Side-chain preferences of a minibinder against RNA polymerase subunit omega

The target was DNA-directed RNA polymerase subunit omega from Deferribacterales.

Target sequence: MAFLNIEKGVNREDVKSRFKLSLVASQRARELYENKEGTVPPQVEGYYKNVTIALAEIIENKITFEEEQEQDE

Starting binder sequence: SKLRTSIKRNLNMFKKLKGYIKTIFKSKEFGPKDYLLMRRVDKAQDNVDKAAKKVKAAGGDKKKLKKAGASLDKQLGNLGDKVLQANQAVLPHQ

Here is the predicted structure of the unmutated complex.
């Protein structure tokens, strides 16, 4: 029901684009989906789907992620 | 060159995103009510694939490669938009 503030997520220093936002949100959603050991709990409440939870976590600045190191080029 | 490096990075990120989409969109969280959203993502993935083929077809032609690279960047942006639209889908049952 609620509109998620996509631009707030995009404005994060470690995101900076809608494409990158989609990538990191999808990676997190997969972690939540595959969380069979209970070691990766959701950090937000009030959302139904793992993909929405992941996006909200990024937007609300409740989770950080390590960007893959760029190769030396 | 910066152009070839940027294209390679974009293609690698596309490969990763395709894998994530397969895992996420096959989950029980998506069903018949999400069909249009999932179809839009599938179409966007096809369009990125078409752009990637044009990059390969450009070979060493810098003008063709620049044009194909710009198209790839545009289609990746579109794919991201469709994935974000699907990710925002929240069932109103709360």
């Amino acid at each position: 029901m609620a509109f998620l503030n996509i631009e707030k997520g995009v404005n994060r220093e470690d995101v900076k684009s809608r494409f990158k936002l989609s990538l990191v949100a999808s990676q997190r959603a997969r972690e939540l989906y595959e969380n069979k050991e209970g070691t990766v709990p959701p950090q937000v409440e009030g959302y139904y789907k793992n993909v929405t939870i992941a996006l909200a976590e990024i937007i609300e600045n409740k989770i950080t992620f390590e960007e893959e190191q760029e190769q030396d080029e | 060159s910066k152009l070839r490096t940027s294209i390679k990075r974009n293609l690698n990120m596309f490969k990763k995103l395709k894998g994530y989409i397969k895992t996420i969109f096959k989950s029980k969280e998506f069903g018949p009510k999400d069909y249009l959203l999932m179809r839009r993502v599938d179409k966007a993935q096809d369009n990125v694939d078409k752009a990637a083929k044009k990059v390969k077809a450009a070979g060493g032609d810098k003008k063709k490669l620049k044009k194909a690279g710009a198209s790839l960047d545009k289609q990746l942006g579109n794919l991201g938009d469709k994935v974000l639209q699907a990710n925002q889908a929240v069932l109103p049952h709360q």

All structures and effects on binding described here came from computation, and none was measured in an experiment.

1. The starting binder served as the current lead. The mutation p.Lys16Leu replaced a lysine in its first helix that formed a salt bridge with target Glu68. It was predicted to be harmful and was dropped. The candidate could not be placed reliably on the target, but the missing positive charge offered a plausible explanation.

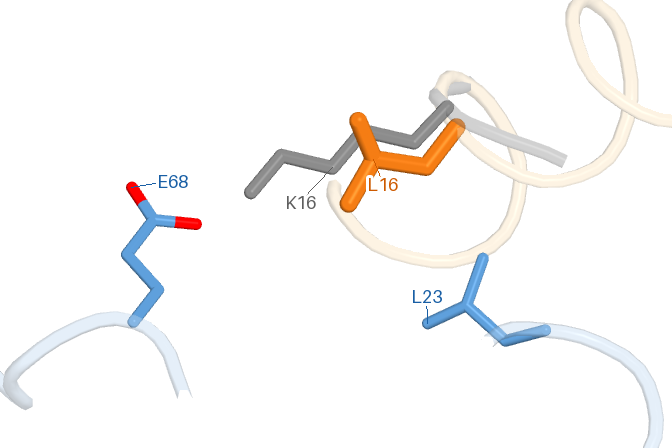
The p.Lys16Leu candidate overlaid on the lead's pose, with the old side chain gray, the new one orange and target Leu23 and Glu68 blue. Only one of the repeated predictions is pictured each time, with dashes for its possible hydrogen bonds; only those that persist from model to model count as bonds in the text.

2. This candidate combined p.Tyr20Asp and p.Gly31Leu. Binder Tyr20, in helix 1, lay against target Leu23, Ser26, Gln27 and Arg30 and hydrogen-bonded to Gln27, while the binder's loop residue Gly31 had no stable contact. The pair was predicted to be very harmful, and no dependable binding arrangement emerged. Aspartate probably could not cover the same surface as an aromatic ring, although losing the flexible glycine may also have mattered.

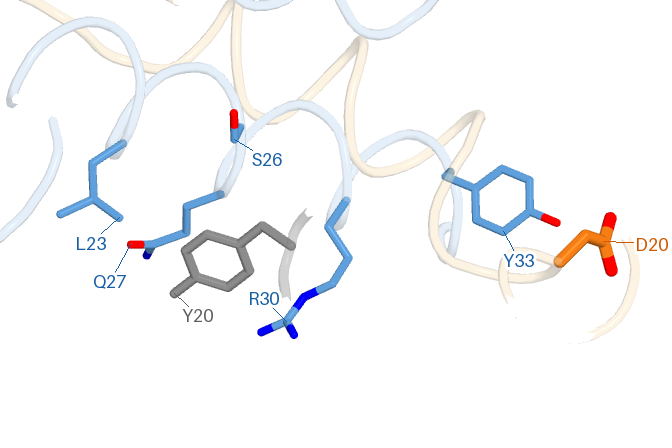
The mutation p.Tyr20Asp, overlaid on the lead's pose beside target Leu23, Ser26, Gln27, Arg30 and Tyr33.

3. In the binder loop following helix 1, p.Ser27Val altered a serine that rested against target Tyr33. Prediction marked it as severely harmful. Its new contacts were uncertain; a branched side chain without a hydroxyl may have fitted this turn poorly.

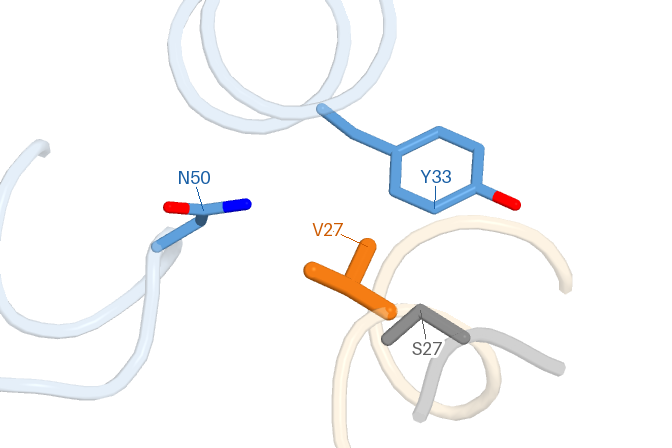
The site of p.Ser27Val with target Tyr33 and Asn50.

4. The mutation p.Glu29Gln changed a loop residue that touched target Lys49 and hydrogen-bonded to target Asn50, while p.Leu76Tyr changed a helix 3 residue lying against target Phe19. Together they were predicted to be very harmful. With the complex poorly defined, either the lost charge or the bulkier ring could have been responsible.

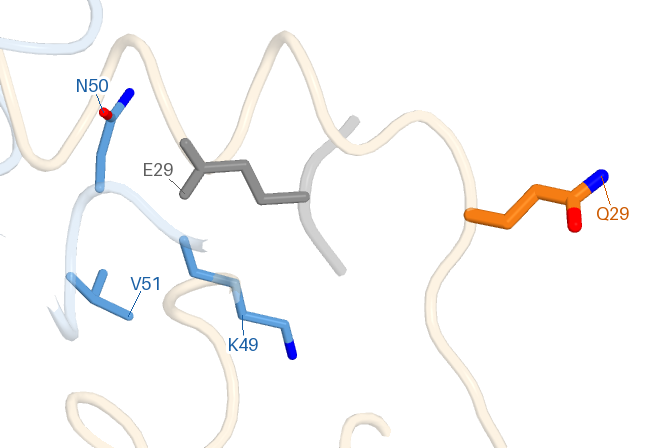
An overlay of p.Glu29Gln on the lead's pose, with target Lys49, Asn50 and Val51.

5. Both p.Leu76Met and p.Asp81His fell in binder helix 3, where the leucine met target Phe19 and the aspartate formed a salt bridge with target Arg18. The predicted effect was strongly harmful, and the binder's placement was unresolved. Histidine would not be expected to preserve the charge pairing, though its effect could not be separated from that of methionine.

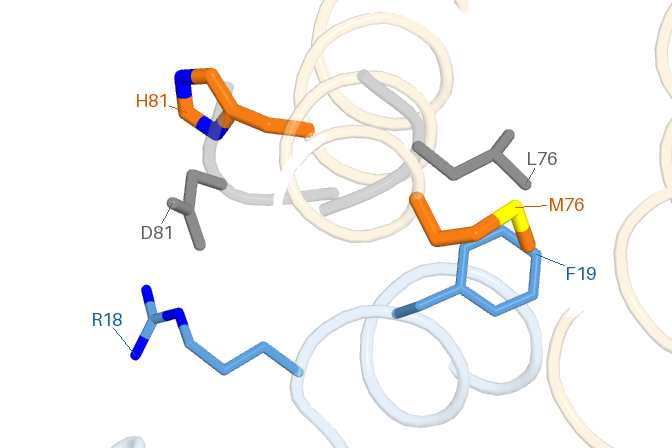
The mutations p.Leu76Met and p.Asp81His beside target Arg18 and Phe19.

6. Neighboring loop residues changed in p.Glu29Ser and p.Phe30Gln. The glutamate had engaged target Lys49 and Asn50, and the phenylalanine had touched target Val51. This combination was predicted to be harmful, leaving the starting binder as the current lead. No trustworthy geometry was obtained, but a shorter polar side chain and a missing ring plausibly loosened the loop's hold.

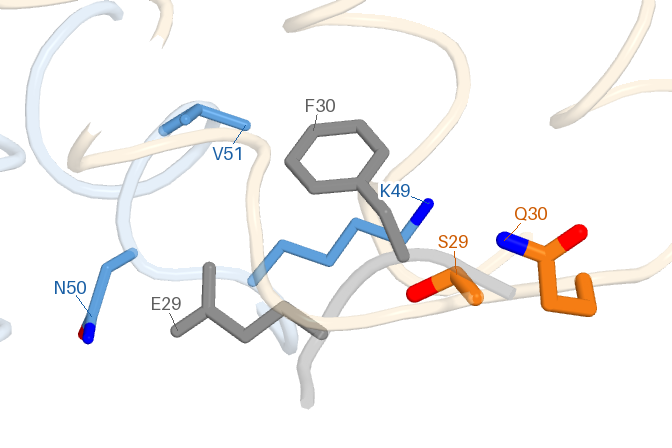
The mutations p.Glu29Ser and p.Phe30Gln, overlaid on the lead's pose near target Lys49, Asn50 and Val51.

7. In helix 3, p.Asn87Phe replaced an asparagine that touched target Val51 and hydrogen-bonded through its backbone to target Thr52. It was predicted to be very helpful, and this candidate became the current lead. Phenylalanine kept both interactions and also reached target Ala25, Ser26 and Leu55. Covering this largely nonpolar patch apparently outweighed two losses elsewhere: the salt bridge of binder Lys16 and the contact of binder Ile24 with target Val51.

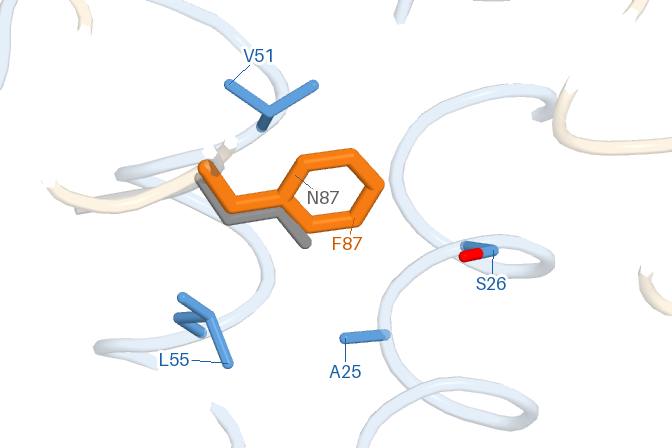
The site of p.Asn87Phe among target Ala25, Ser26, Val51 and Leu55.

8. The mutations p.Met13Asp and p.Ala70Asp replaced a helix 1 methionine lying against target Phe19 and Leu23 and a helix 3 alanine with no consistent contact. They were predicted to be harmless, with no clear gain, and were not kept. Binder Asp13 touched the same two residues, while binder Ile24 and Glu29 gained contacts with target Tyr33. The methionine therefore seemed dispensable.

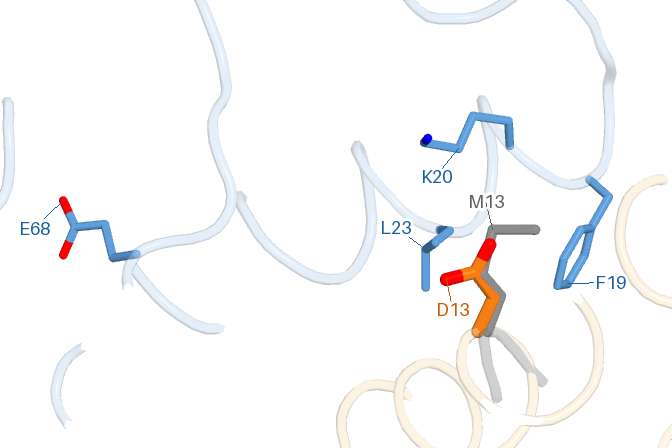
The mutation p.Met13Asp with target Phe19, Lys20, Leu23 and Glu68.

9. Binder Ile24, in helix 1, rested on target Ser26 in the current lead. Shortening it through p.Ile24Ser was predicted to be highly harmful. The resulting interface was too uncertain to interpret, but small, polar serine probably lacked the nonpolar bulk needed here.

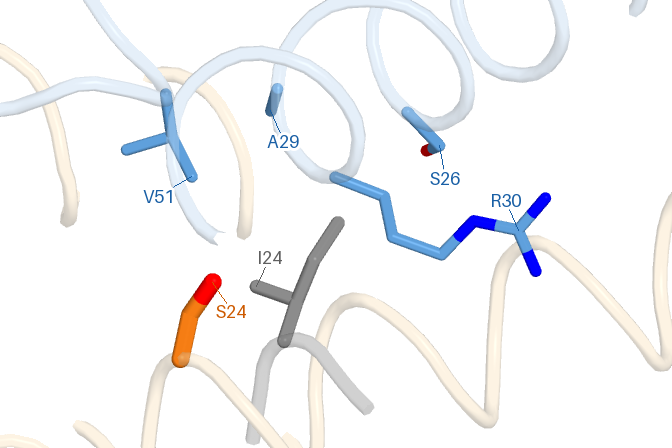
An overlay of p.Ile24Ser on the lead's pose, with target Ser26, Ala29, Arg30 and Val51.

10. This candidate carried p.Glu29Val and p.Phe30Asp in the loop, where the glutamate had hydrogen-bonded to target Lys49, Asn50 and Val51 and the phenylalanine had leaned on Val51. Prediction rated the pair harmful. Valine retained only the backbone hydrogen bond to target Lys49, aspartate bonded to target Asn50, and helix 3 lost contacts with target Thr52 and Leu55. The new polar contacts apparently could not compensate for those given up.

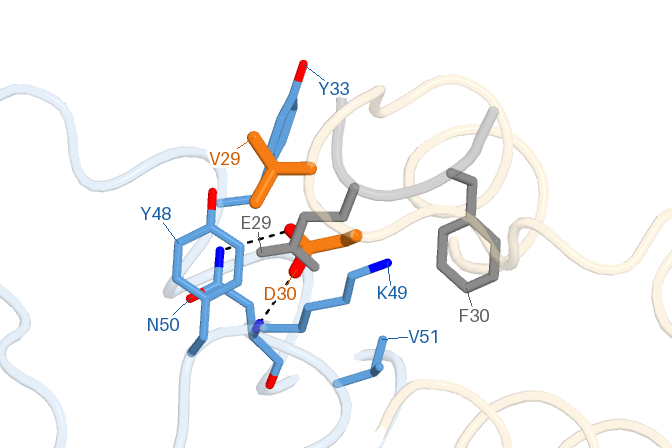
The mutations p.Glu29Val and p.Phe30Asp with target Tyr33, Tyr48, Lys49, Asn50 and Val51.

11. The mutation p.Tyr20Ser removed the ring spanning target Leu23, Ser26, Gln27 and Arg30, and p.Gly80Asn enlarged a helix 3 glycine that grazed target Arg18, Phe19 and Ser22. They were predicted to be very harmful and gave no reliable complex. Loss of the ring was again a likely cause, although asparagine could also have crowded the target.

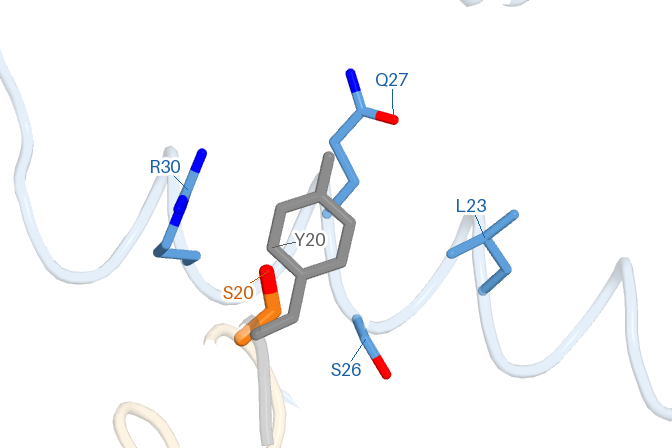
The mutation p.Tyr20Ser, overlaid on the lead's pose beside target Leu23, Ser26, Gln27 and Arg30.

12. Here p.Met13Gly removed the side chain facing target Phe19 and Leu23, while p.Val90Gln replaced a helix 3 valine touching target Lys49. The pair was predicted to be helpful, and both joined Phe87 in the current lead. Glycine made only glancing contact, whereas glutamine hydrogen-bonded to target Lys49 and reached target Val51. Binder Ile24 and Glu29 picked up target Tyr33, while one hydrogen bond to target Asn50 and that to Thr52 disappeared. Glutamine's longer, polar side chain may have supplied the benefit, but neither mutation was tested alone.

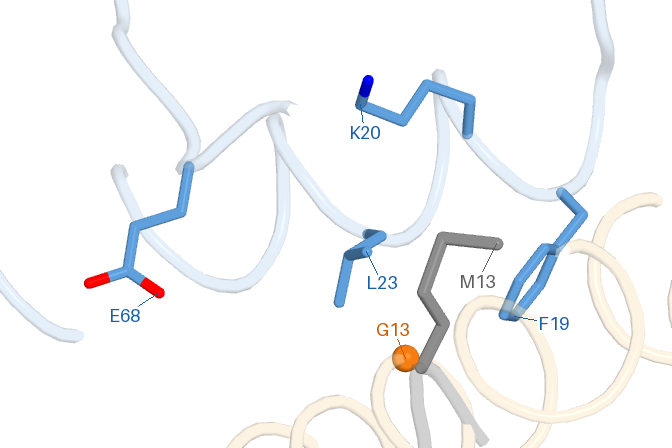
The site of p.Met13Gly with target Phe19, Lys20, Leu23 and Glu68.

13. The mutations p.Phe14Val and p.Leu84Lys changed a helix 1 ring that skimmed target Phe19 and a helix 3 leucine nestled among target Ile6, Arg18, Leu21 and Ser22. A severely harmful effect was predicted, without a well-defined binding mode. The likelier cause was lysine, which would bring a positive charge into a partly nonpolar site beside an arginine.

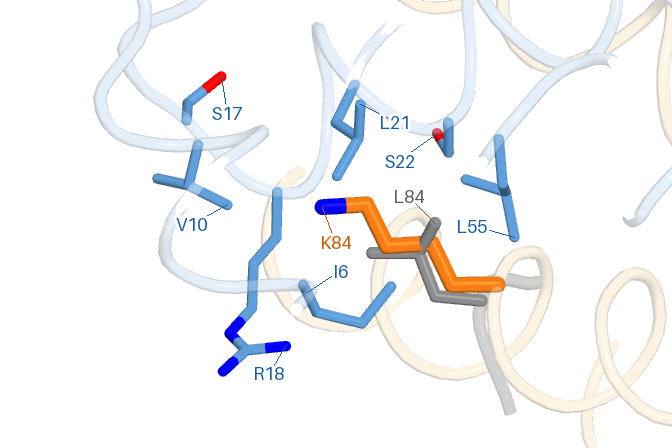
An overlay of p.Leu84Lys on the lead's pose, with target residues including Ile6, Arg18, Leu21 and Ser22.

14. This candidate paired p.Glu29Val with p.Phe87Tyr. The glutamate had contacted target Tyr33, Lys49 and Asn50, and the phenylalanine had covered target Ala25, Ser26, Val51 and Leu55. The pair was predicted to be neutral, so the current lead stood. Valine held on to target Lys49, and tyrosine stayed against target Val51 and hydrogen-bonded to Ser26, but left Ala25 and Leu55. Either ring seemed acceptable, and the glutamate was not essential in this setting.

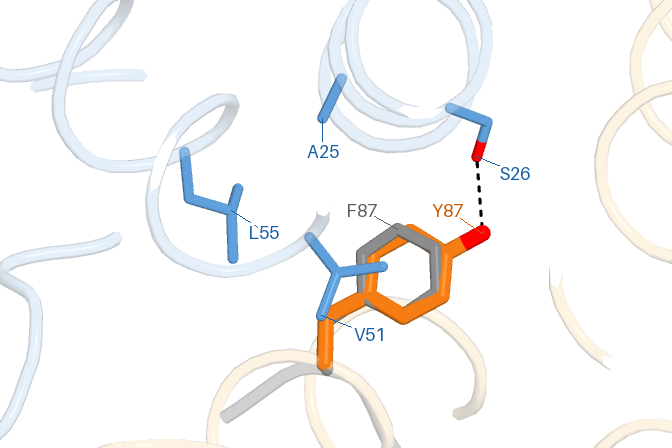
The mutation p.Phe87Tyr among target Ala25, Ser26, Val51 and Leu55.

15. With p.Phe14Leu and p.Phe87Glu, the binder exchanged the ring near target Phe19 and the ring on target Ala25, Ser26, Val51 and Leu55. This was predicted to be very harmful. Leucine still only brushed its neighbor, while glutamate hydrogen-bonded to target Ser26 but packed against Val51 alone. A charged group was probably a poor substitute for an aromatic surface, even with a hydrogen bond.

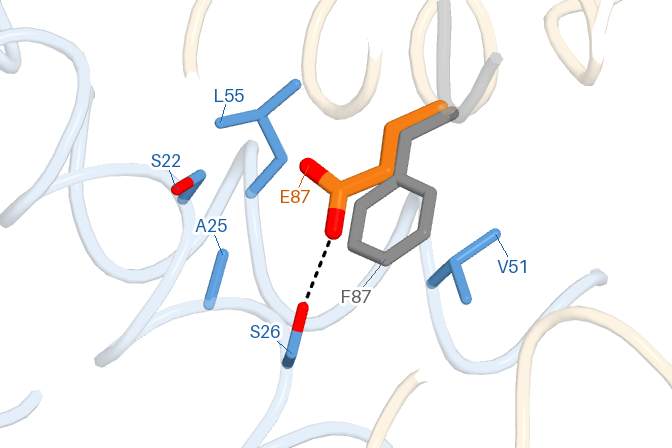
The mutation p.Phe87Glu with target Ser22, Ala25, Ser26, Val51 and Leu55.

16. On its own, p.Phe14Tyr added a hydroxyl to the helix 1 ring that lightly touched target Phe19. It was predicted to be harmless but offered no advantage and was not retained. The contact remained marginal, which probably explained the indifference.

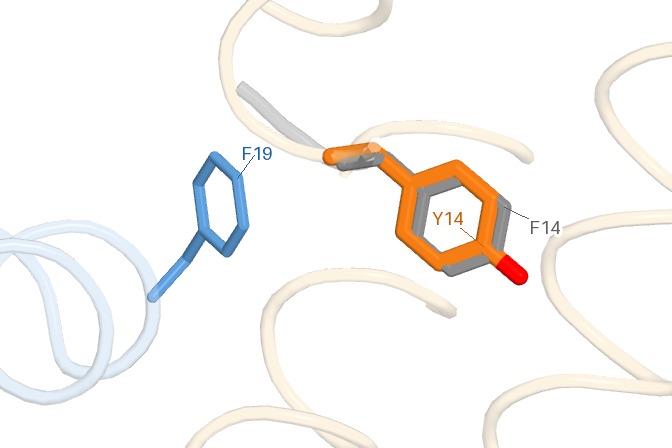
The site of p.Phe14Tyr beside target Phe19.

17. In the binder's C-terminal tail, p.Leu91Arg replaced a leucine lying against target Leu4, Tyr47 and Thr52. The predicted effect was neutral, and the current lead was unchanged. Arginine merely grazed target Lys49, and binder Gln90 and Gln94 lost a hydrogen bond and a packing contact, respectively. Two changes may have compensated: binder Gln88 bonded to the backbone of target Leu4, and binder Lys33 no longer sat near the like charge of target Lys49.

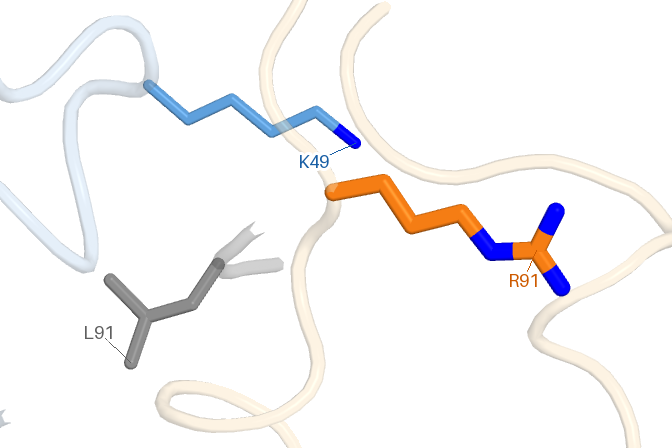
The mutation p.Leu91Arg near target Lys49, with the lead overlaid on the candidate's pose.

The best design overall was candidate 12, which carried p.Met13Gly, p.Asn87Phe and p.Val90Gln. Together these were predicted to be very helpful relative to the start, and the interface was modelled with confidence.

Final binder sequence: SKLRTSIKRNLNGFKKLKGYIKTIFKSKEFGPKDYLLMRRVDKAQDNVDKAAKKVKAAGGDKKKLKKAGASLDKQLGNLGDKVLQAFQAQLPHQ

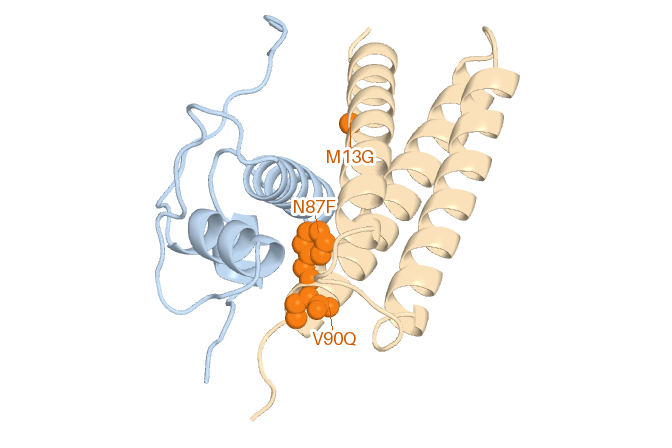
The whole final complex, with the target pale blue, the binder pale orange and side chains that differ from the start as orange spheres.

Against this target, the predictions most clearly favored an aromatic ring at binder position 87, over target Ala25, Ser26, Val51 and Leu55. Single mutations also supported a bulky nonpolar residue at binder position 24, a small serine at 27 and, in the starting design, lysine at 16. Paired mutations pointed less directly to binder Tyr20, Phe30, Leu76 and Leu84 for packing, Asp81 opposite target Arg18, and Gln90 beside target Lys49. Binder positions 13, 14, 29 and 91 each tolerated at least one replacement. The predictions argued against shrinking binder residues 20 and 24 to small polar side chains, and against placing a charge at 84 or 87.